Researcher: The target is an HTH marR-type domain-containing protein from Cellvibrionales.

Target sequence: MARTNKRAKDNITEEAFQKLLDSPPPASLLPLTLNAFYWVDDSLQNLLKKNGWPNITRLQSQVLTCIDYGLIRTADIARHGGVSRQVVNRSVNELVNLGFLELTPDPDDKRAKVIEPTEEGKRIVLCALESLNEIEKVLAERIGADKLKLLRDILEMPRGAPLE

Starting minibinder sequence: SQEEKARRALNLLLYLYILYQREIEEDEDLDEEEAEEAAEELERVARQYWRALTRGDYDKAKKIAEKYKDSSKPYRHFARVVKHNLN

Predicted structure:
């Protein structure tokens, strides 16, 4: 199918929107998992704010997570995250300006830089991990520990490659 | 009930959010930076509704809808979902 700017801009016409408003789709896996993700992320941001940390964007959180996994180059972070190096570079620079990351010379290639967390960067990551544990504790209290364990077990099951 | 109406609104808002994010990703008139900025703004506004609806703060959801009722297409449609379902 040929892609055009007009077709992309017309995916949700006023007529199509009215049909969705009149006959909304049922809840399905995609909006349900998205809602759950943002509930957890909102809770995390609230807990980080309570501990005196600034708001961290979704992409900045993804970059910090990659660095915590040991990815130290923008190319590797971009590959892992499925985003361009330009987008990663912007987020890294924002995190440097926030004082969470620093760029240091690569000892094996003096023309390259590697990304390292600062002491503040390490502290926000530790606070985030502790906050995630508290979030799960509270969720277990609200919905039941057995249900939360079942949910985690299901989400950890292998799903195979995405459908083509 | 008001909770059922809010759940319907939330579900449709999430569905529309996904569709509009795909439109931004597929928009050939936007360069990568413009697309990322548009995607971030869409997320920021959508999250205001989700937070309000999830907390049961329906007055806040309606205030957000009033703010965006005359805005451009994705934001106008979010506002209409809230007004349609919470009235």
């Amino acid at each position: 199918m040929a892609r055009t700017n007009k077709r992309a801009k017309d995916n949700i016409t006023e007529e199509a929107f009215q049909k969705l408003l009149d006959s909304p789709p049922p809840a399905s896996l995609l909006p349900l998992t998205l809602n759950a993700f943002y509930w957890v992320d909102d809770s995390l941001q609230n807990l980080l704010k309570k501990n005196g940390w600034p708001n961290i964007t979704r992409l900045q959180s993804q970059v910090l997570t990659c660095i915590d996994y040991g990815l130290i180059r923008t190319a590797d972070i971009a590959r892992h995250g499925g985003v361009s190096r330009q987008v990663v570079n912007r987020s890294v620079n924002e995190l440097v300006n926030l004082g969470f990351l620093e760029l240091t010379p690569d000892p094996d290639d003096k023309r390259a830089k590697v990304i390292e967390p600062t002491e503040e960067g390490k502290r926000i990551v530790l606070c985030a991990l502790e906050s995630l544990n508290e979030i799960e504790k509270v969720l277990a209290e609200r919905i039941g520990a057995d249900k939360l364990k079942l949910l985690r077990d299901i989400l950890e099951m292998p799903r195979g490659a995405p459908l083509e | 009930s008001q909770e059922e109406k809010a759940r319907r609104a939330l579900n449709l808002l999430l569905y529309l959010y996904i569709l509009y994010q795909r439109e931004i990703e597929e928009d050939e008139d936007l360069d990568e930076e413009e697309a990322e900025e548009a995607a971030e703004e869409l997320e920021r506004v959508a999250r205001q509704y989700w937070r309000a609806l999830t907390r049961g703060d329906y007055d806040k959801a309606k205030k957000i809808a009033e703010k965006y009722k005359d805005s451009s297409k994705p934001y106008r449609h979010f506002a209409r979902v809230v007004k349609h379902n919470l009235n």

Modeller: All structures here are computed rather than measured, as is every verdict on whether a mutation strengthens, weakens or preserves binding.

Researcher: Would Glu26Trp + Glu43Asp in the binder be preferred over the starting design, our baseline?

Modeller: No, neither is predicted to bind better, so the baseline stays. Position 26 has no lasting target contact either way. In the binder's second helix, Glu43 lies against target Tyr38, hydrogen-bonds to it and forms a salt bridge with target Arg58. The shorter Asp keeps only the hydrogen bond, apparently at little cost.

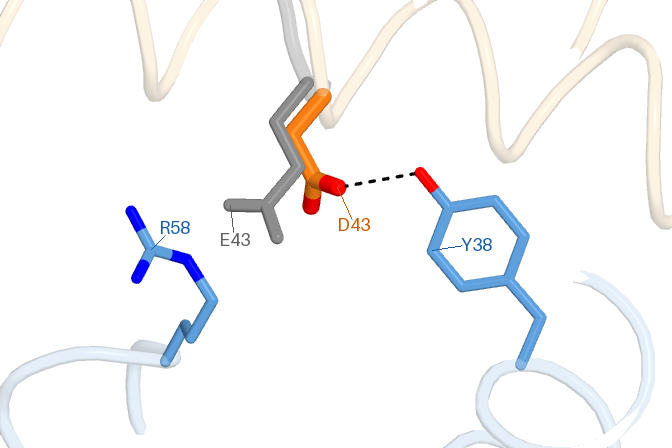
Glu43Asp beside target Tyr38 and Arg58, with the old side chain gray, the new one orange and target residues blue. Dashes in these pictures mark polar contacts in a single prediction; the description keeps to bonds found in a majority of the models.

Researcher: Is the effect of Asn11Ser + Glu43Leu on affinity positive, negative or null?

Modeller: Strongly negative in the prediction, with no reliable placement of the binder. In the baseline's first helix, Asn11 hydrogen-bonds to the backbone of target Pro25 and touches target Ala27. Ser may be too short for that, while Leu43 cannot make Glu's polar bonds. Either could be responsible.

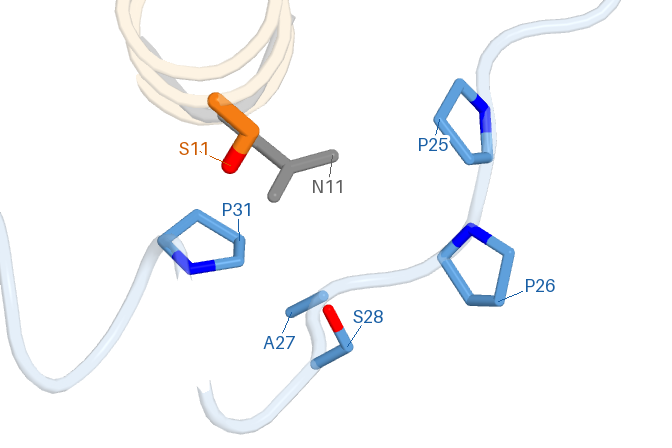
Asn11Ser, laid onto the baseline's pose, with target Pro25, Ala27 and Pro31.

Researcher: Is complex formation favoured or disfavoured by Leu19Arg + His77Ile?

Modeller: Heavily disfavoured, by the prediction. Arg19 still meets target Ile12, but brings a charge to a hydrophobic contact. In the binder's fourth helix, Ile77 retains His77's contact with target Phe17 but loses the hydrogen bond to target Glu14. Binder Arg76's salt bridge to that glutamate also goes, so the polar network there may matter.

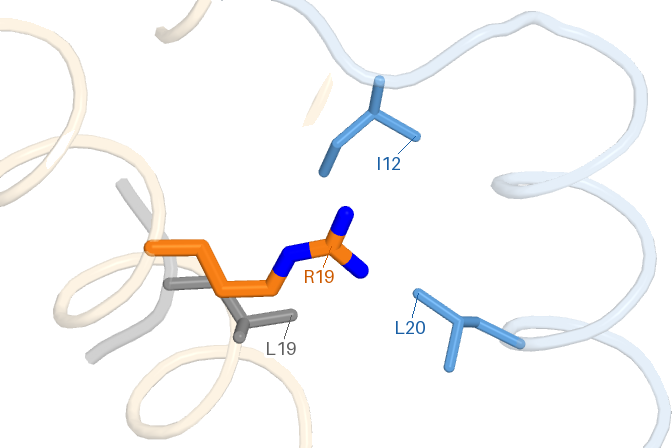
Leu19Arg with target Ile12 and Leu20.

Researcher: Does Asn11His + Leu14Met + Glu26Trp + Glu36Pro help or hurt?

Modeller: It is predicted to hurt badly, leaving no dependable pose. Binder Leu14 normally nestles against target Pro31, Leu34 and Asn35, and Met might fit less well. His11 could disturb the contact with the target's loop, and Pro36 could kink the second helix. Trp26, tolerated earlier, is the least likely cause.

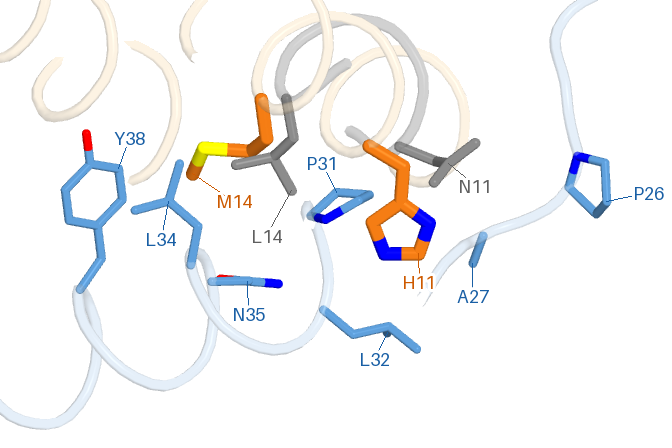
Asn11His and Leu14Met with target Ala27, Pro31, Leu34 and Asn35.

Researcher: How does Glu32Arg + Glu33Pro + Lys73Gln + Arg76Lys compare with the baseline?

Modeller: It matches closely in predicted affinity and is not kept. Arg32 gives up a hydrogen bond to target Ser84, and position 33 only grazes the target before and after. Gln73 loses a hydrogen bond to the backbone of target Ile12, and Lys76 loses the salt bridge to target Glu14. These polar links seem dispensable, perhaps because water competes for them.

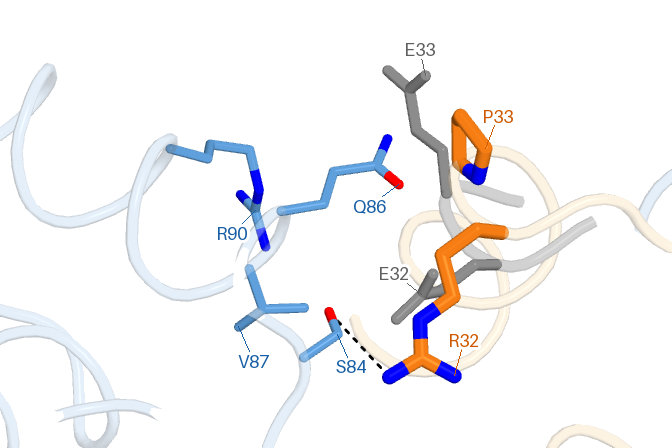
Glu32Arg and Glu33Pro with target Ser84, Gln86, Val87 and Arg90.

Researcher: Would Leu12His + Glu40Trp be preferred for engaging the target?

Modeller: No, the baseline is predicted to bind far better. Binder Leu12 rests on target Leu20, Leu21 and Pro24. The more polar His leaves the leucines and touches only target Pro24 and Pro25. Trp40 picks up target Thr57, where Glu only brushed target Arg90. I suspect the lost hydrophobic cover, though the mutations are not separated.

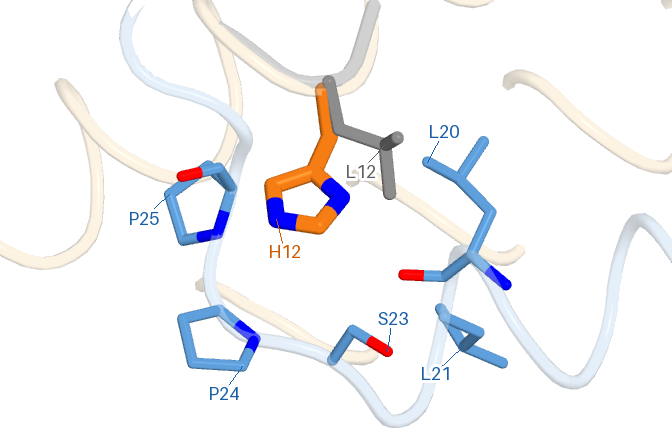
Leu12His with target Leu20, Leu21, Pro24 and Pro25.

Researcher: What effect does Leu14Ile + Glu43Lys + Arg47Lys + Arg55Trp have on affinity?

Modeller: A large negative one is predicted, and the complex has no trustworthy arrangement. Lys43 would put a positive charge near target Arg58. Lys47 lacks the broad guanidinium group with which Arg bridges target Asp41 and Asp42, and Ile14 changes the shape offered to target Pro31 and Leu34. Binder Arg55 was peripheral. No single cause can be assigned.

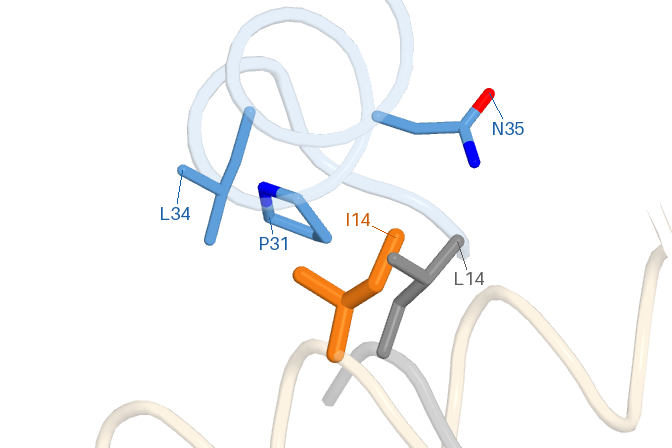
Leu14Ile with target Pro31, Leu34 and Asn35.

Researcher: Does Glu32Leu + Glu37Asp favour or disfavour the complex?

Modeller: Neither; predicted formation is about the same, and the baseline stands. Leu32 trades the hydrogen bond to target Ser84 for contact with target Gln86. Asp37 just reaches target Arg90, where Glu had no stable partner. Position 32 again appears accommodating.

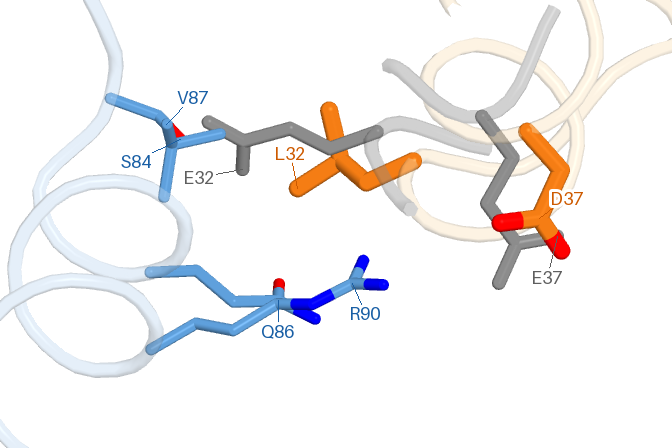
Glu32Leu and Glu37Asp with target Ser84, Gln86 and Arg90.

Researcher: Does Arg47Ala + His84Tyr help or hurt?

Modeller: It hurts greatly in the prediction. Binder Arg47 lies along target Tyr38 and pairs with target Asp41 and Asp42, and Ala does none of this. Tyr84 keeps the contact with target Leu21 and adds a hydrogen bond to target Asp22. Removing the arginine from that acidic patch is therefore the likelier cause.

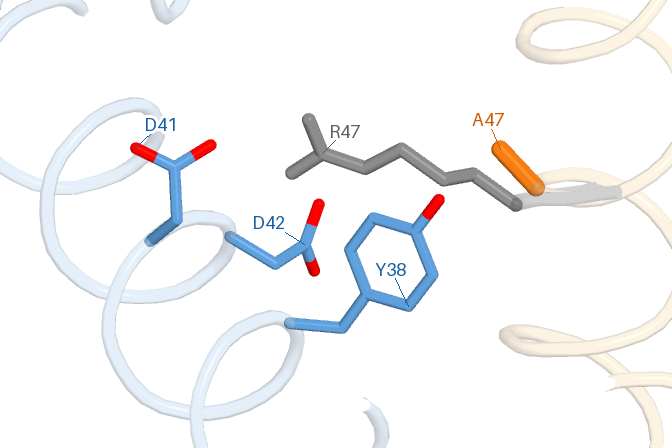
Arg47Ala with target Tyr38, Asp41 and Asp42.

Researcher: Where does Leu16Phe + Glu28Tyr + Arg55Ile + His77Phe stand against the baseline?

Modeller: Far short in predicted affinity, without a credible binding pose. Binder Leu16 and His77 both touch target Phe17, so larger rings might crowd it. Phe77, like Ile earlier, also cannot hydrogen-bond to target Glu14. Binder positions 28 and 55 had little or no target contact, though they cannot be ruled out.

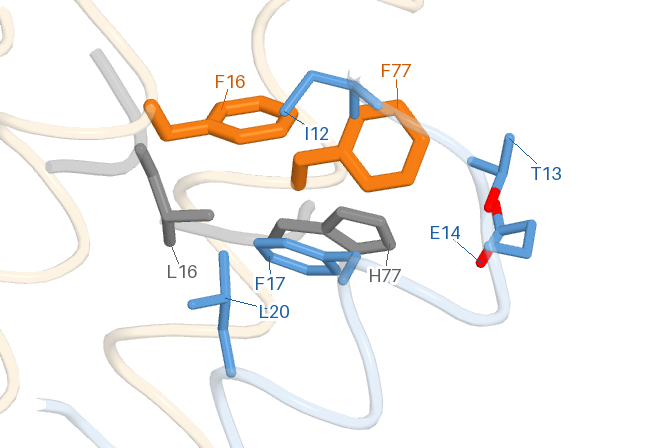
His77Phe and Leu16Phe with target Glu14 and Phe17.

Researcher: Would Asp27His + Glu43Trp be preferred over the baseline?

Modeller: No, the baseline is far ahead in predicted binding, and this design finds no convincing position. Asp27, in a binder loop, only skims target Asn5. Trp43 brings bulk and no charge to the site beside target Tyr38 and Arg58. With Asp tolerated and Leu, Lys and Trp all in much poorer designs, I infer that an acid suits position 43.

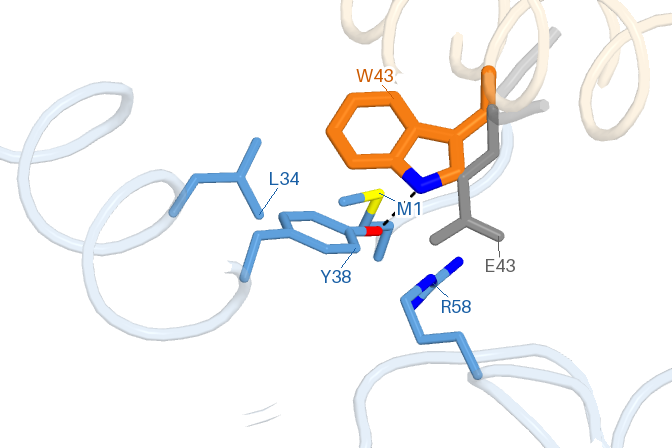
Glu43Trp with target Tyr38 and Arg58.

Researcher: Is the effect of Leu12Phe + Asp29Gly positive, negative or null?

Modeller: Sharply negative, as computed, and the pose is uncertain. Phe12 is hydrophobic but may be too large for Leu's place against target Leu20, Leu21 and Pro24. Binder Asp29 has no regular target partner, although Gly could loosen its loop.

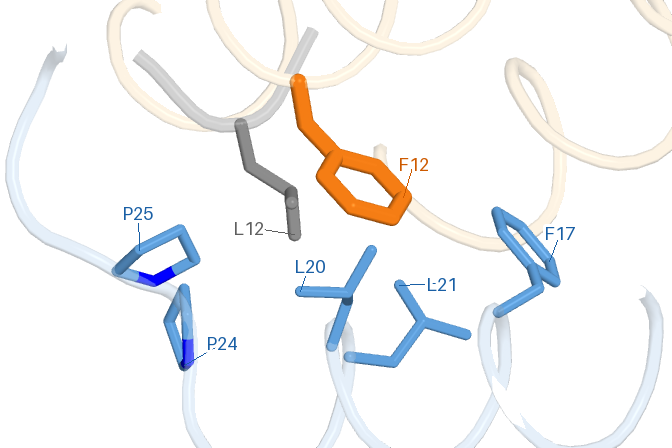
Leu12Phe with target Leu20, Leu21 and Pro24.

Researcher: Is complex formation favoured by Ile18Gln + Glu23Trp?

Modeller: It is predicted to be disfavoured, though less severely. Binder Ile18 covers target Leu30, Pro31 and Leu34, whereas polar Gln reaches only Leu30. Trp23 still touches target Asn11 and Ile12 and adds target Asp10, but loses Glu's hydrogen bond to the Ile12 backbone. Both losses could contribute.

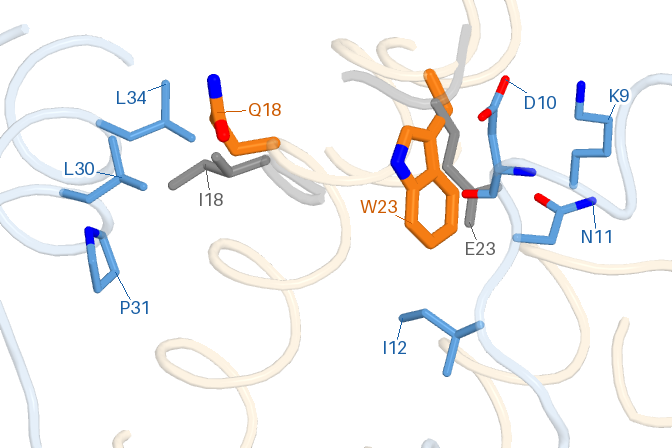
Glu23Trp and Ile18Gln with target Asp10, Asn11, Ile12, Leu30, Pro31 and Leu34.

Researcher: Does Leu12Met + Leu14Val + Tyr20Phe + Glu32Phe help or hurt?

Modeller: It is expected to hurt a great deal, with no well-defined complex. Flexible Met12 and shorter Val14 are still hydrophobic, so the first helix may need leucine's particular shape at these sites. That is tentative, since Phe20 also removes a hydroxyl from the ring beside target Ile12, and Phe32 adds bulk near target Ser84.

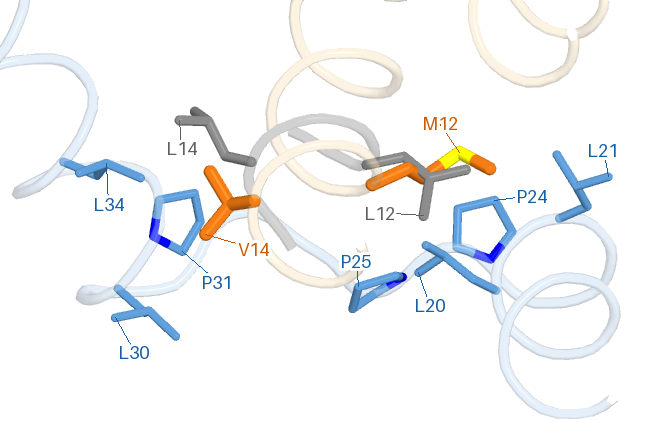
Leu12Met and Leu14Val with target Leu20, Leu21, Pro24, Pro31 and Leu34.

Researcher: How does Glu33Leu + Glu36His compare with the baseline?

Modeller: It outperforms it in predicted affinity and becomes the new baseline. Both glutamates, in the second helix, were scarcely in contact with the target. Leu33 now lies against target Gln86, Val87 and Arg90, and His36 against target Leu59 and Val87. Binder Glu37 also gains a salt bridge to Arg90. Uncharged side chains probably cover this partly hydrophobic patch better, though the credit belongs to the pair.

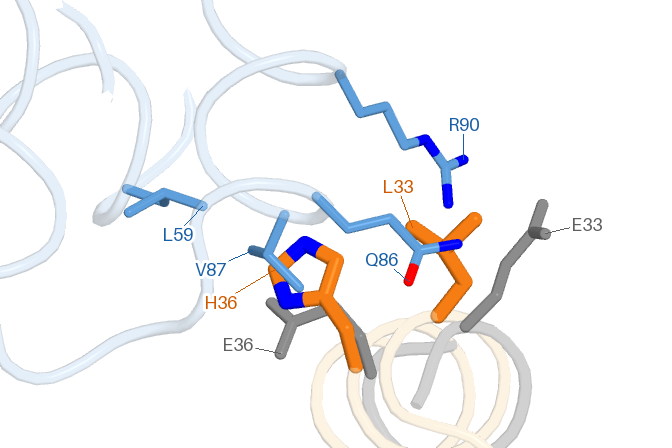
Glu36His and Glu33Leu with target Leu59, Gln86, Val87 and Arg90.

Researcher: Would adding Glu32Asp + Trp50His be preferred over this baseline?

Modeller: Yes, it is predicted to bind better, and both mutations carry forward. Asp32 keeps Glu's contacts with target Ser84. Like Trp, His50 hydrogen-bonds to target Asn35 and touches target Tyr38 and Trp39. It gives up target Asp42 but settles against Asn35 and bonds to its backbone too. The smaller ring may fit more snugly, although its effect is not isolated.

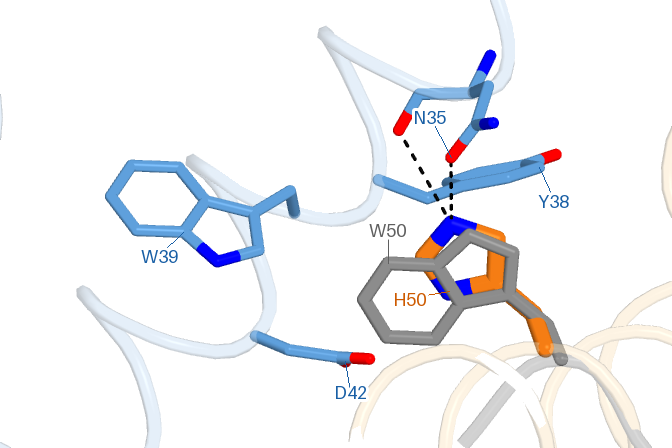
Trp50His with target Asn35, Tyr38, Trp39 and Asp42.

Researcher: What is the effect of Tyr20His + Glu37Asp + Phe78Leu + Asn85Phe on affinity?

Modeller: Positive in the prediction, making this the baseline. Phe85, in the fourth helix, rests on target Pro24, where Asn only brushed target Leu21. His20 keeps the contact with target Ile12, Asp37 keeps the salt bridge to target Arg90, and position 78 stays clear of the target. Binder Glu23 regains a hydrogen bond to the Ile12 backbone, lost in the previous design. A ring against proline is a plausible gain, but the mutations came together.

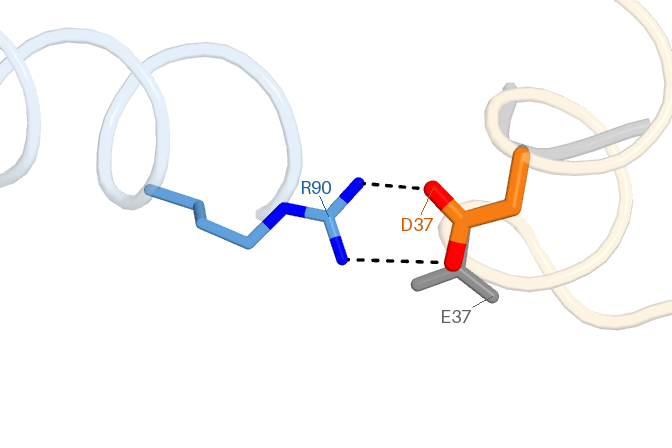
Glu37Asp with target Arg90.

Researcher: Is the complex favoured or disfavoured by Asp29Thr + Phe85Trp?

Modeller: Neither, as predicted, so the baseline stays. Binder Asp29 now has a salt bridge to target Arg7, which Thr exchanges for a glancing contact with target Thr4. Trp85 meets target Pro24 just as Phe does, suggesting that either ring serves.

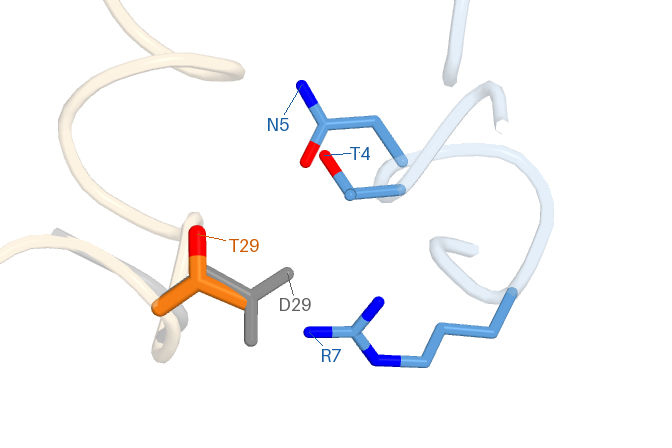
Asp29Thr with target Thr4, Asn5 and Arg7.

Researcher: Which design is best overall?

Modeller: The one carrying Tyr20His + Glu32Asp + Glu33Leu + Glu36His + Glu37Asp + Trp50His + Phe78Leu + Asn85Phe. It is predicted to bind far better than the start, with a confidently modelled interface.

Final sequence: SQEEKARRALNLLLYLYILHQREIEEDEDLDDLEAHDAAEELERVARQYHRALTRGDYDKAKKIAEKYKDSSKPYRHLARVVKHFLN

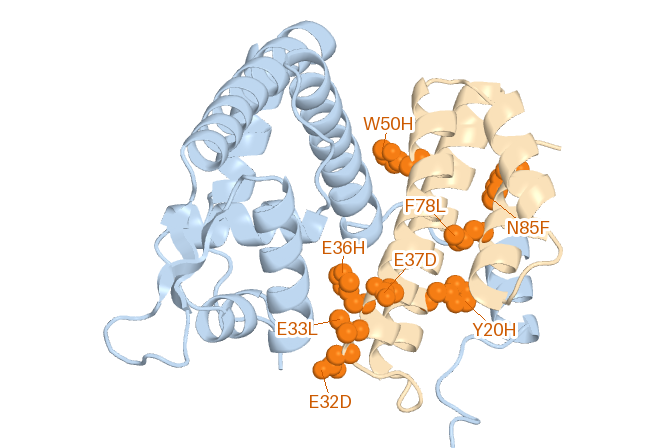
The whole final complex, with the target pale blue, the binder pale orange and side chains that differ from the start as orange spheres.

Researcher: What does this target want from a binder?

Modeller: The predictions favour a closely fitting hydrophobic first helix: Leu12 against target Leu20, Leu21 and Pro24, Leu14 and Ile18 against the target's Leu30 to Asn35 stretch, and Leu16 and Leu19 against target Phe17 and Ile12 respectively. Around target Tyr38, they favour an acid at binder position 43, Arg47 facing target Asp41 and Asp42, and His50 beside target Asn35. Binder Asn11 and His77 also seem worth keeping, the latter for its hydrogen bond to target Glu14.

The gains came with changes mostly at the edges: Leu33 and His36 over target Val87, an acid at 37 near target Arg90, and an aromatic ring at 85 on target Pro24. Binder positions 32, 73 and 76 look more forgiving.

The predictions argue against polar or reshaped side chains at the first helix's hydrophobic contacts, against removing the charges at 43 and 47, and against a purely hydrophobic residue at 77. Every design combined mutations, so each of these preferences is an inference.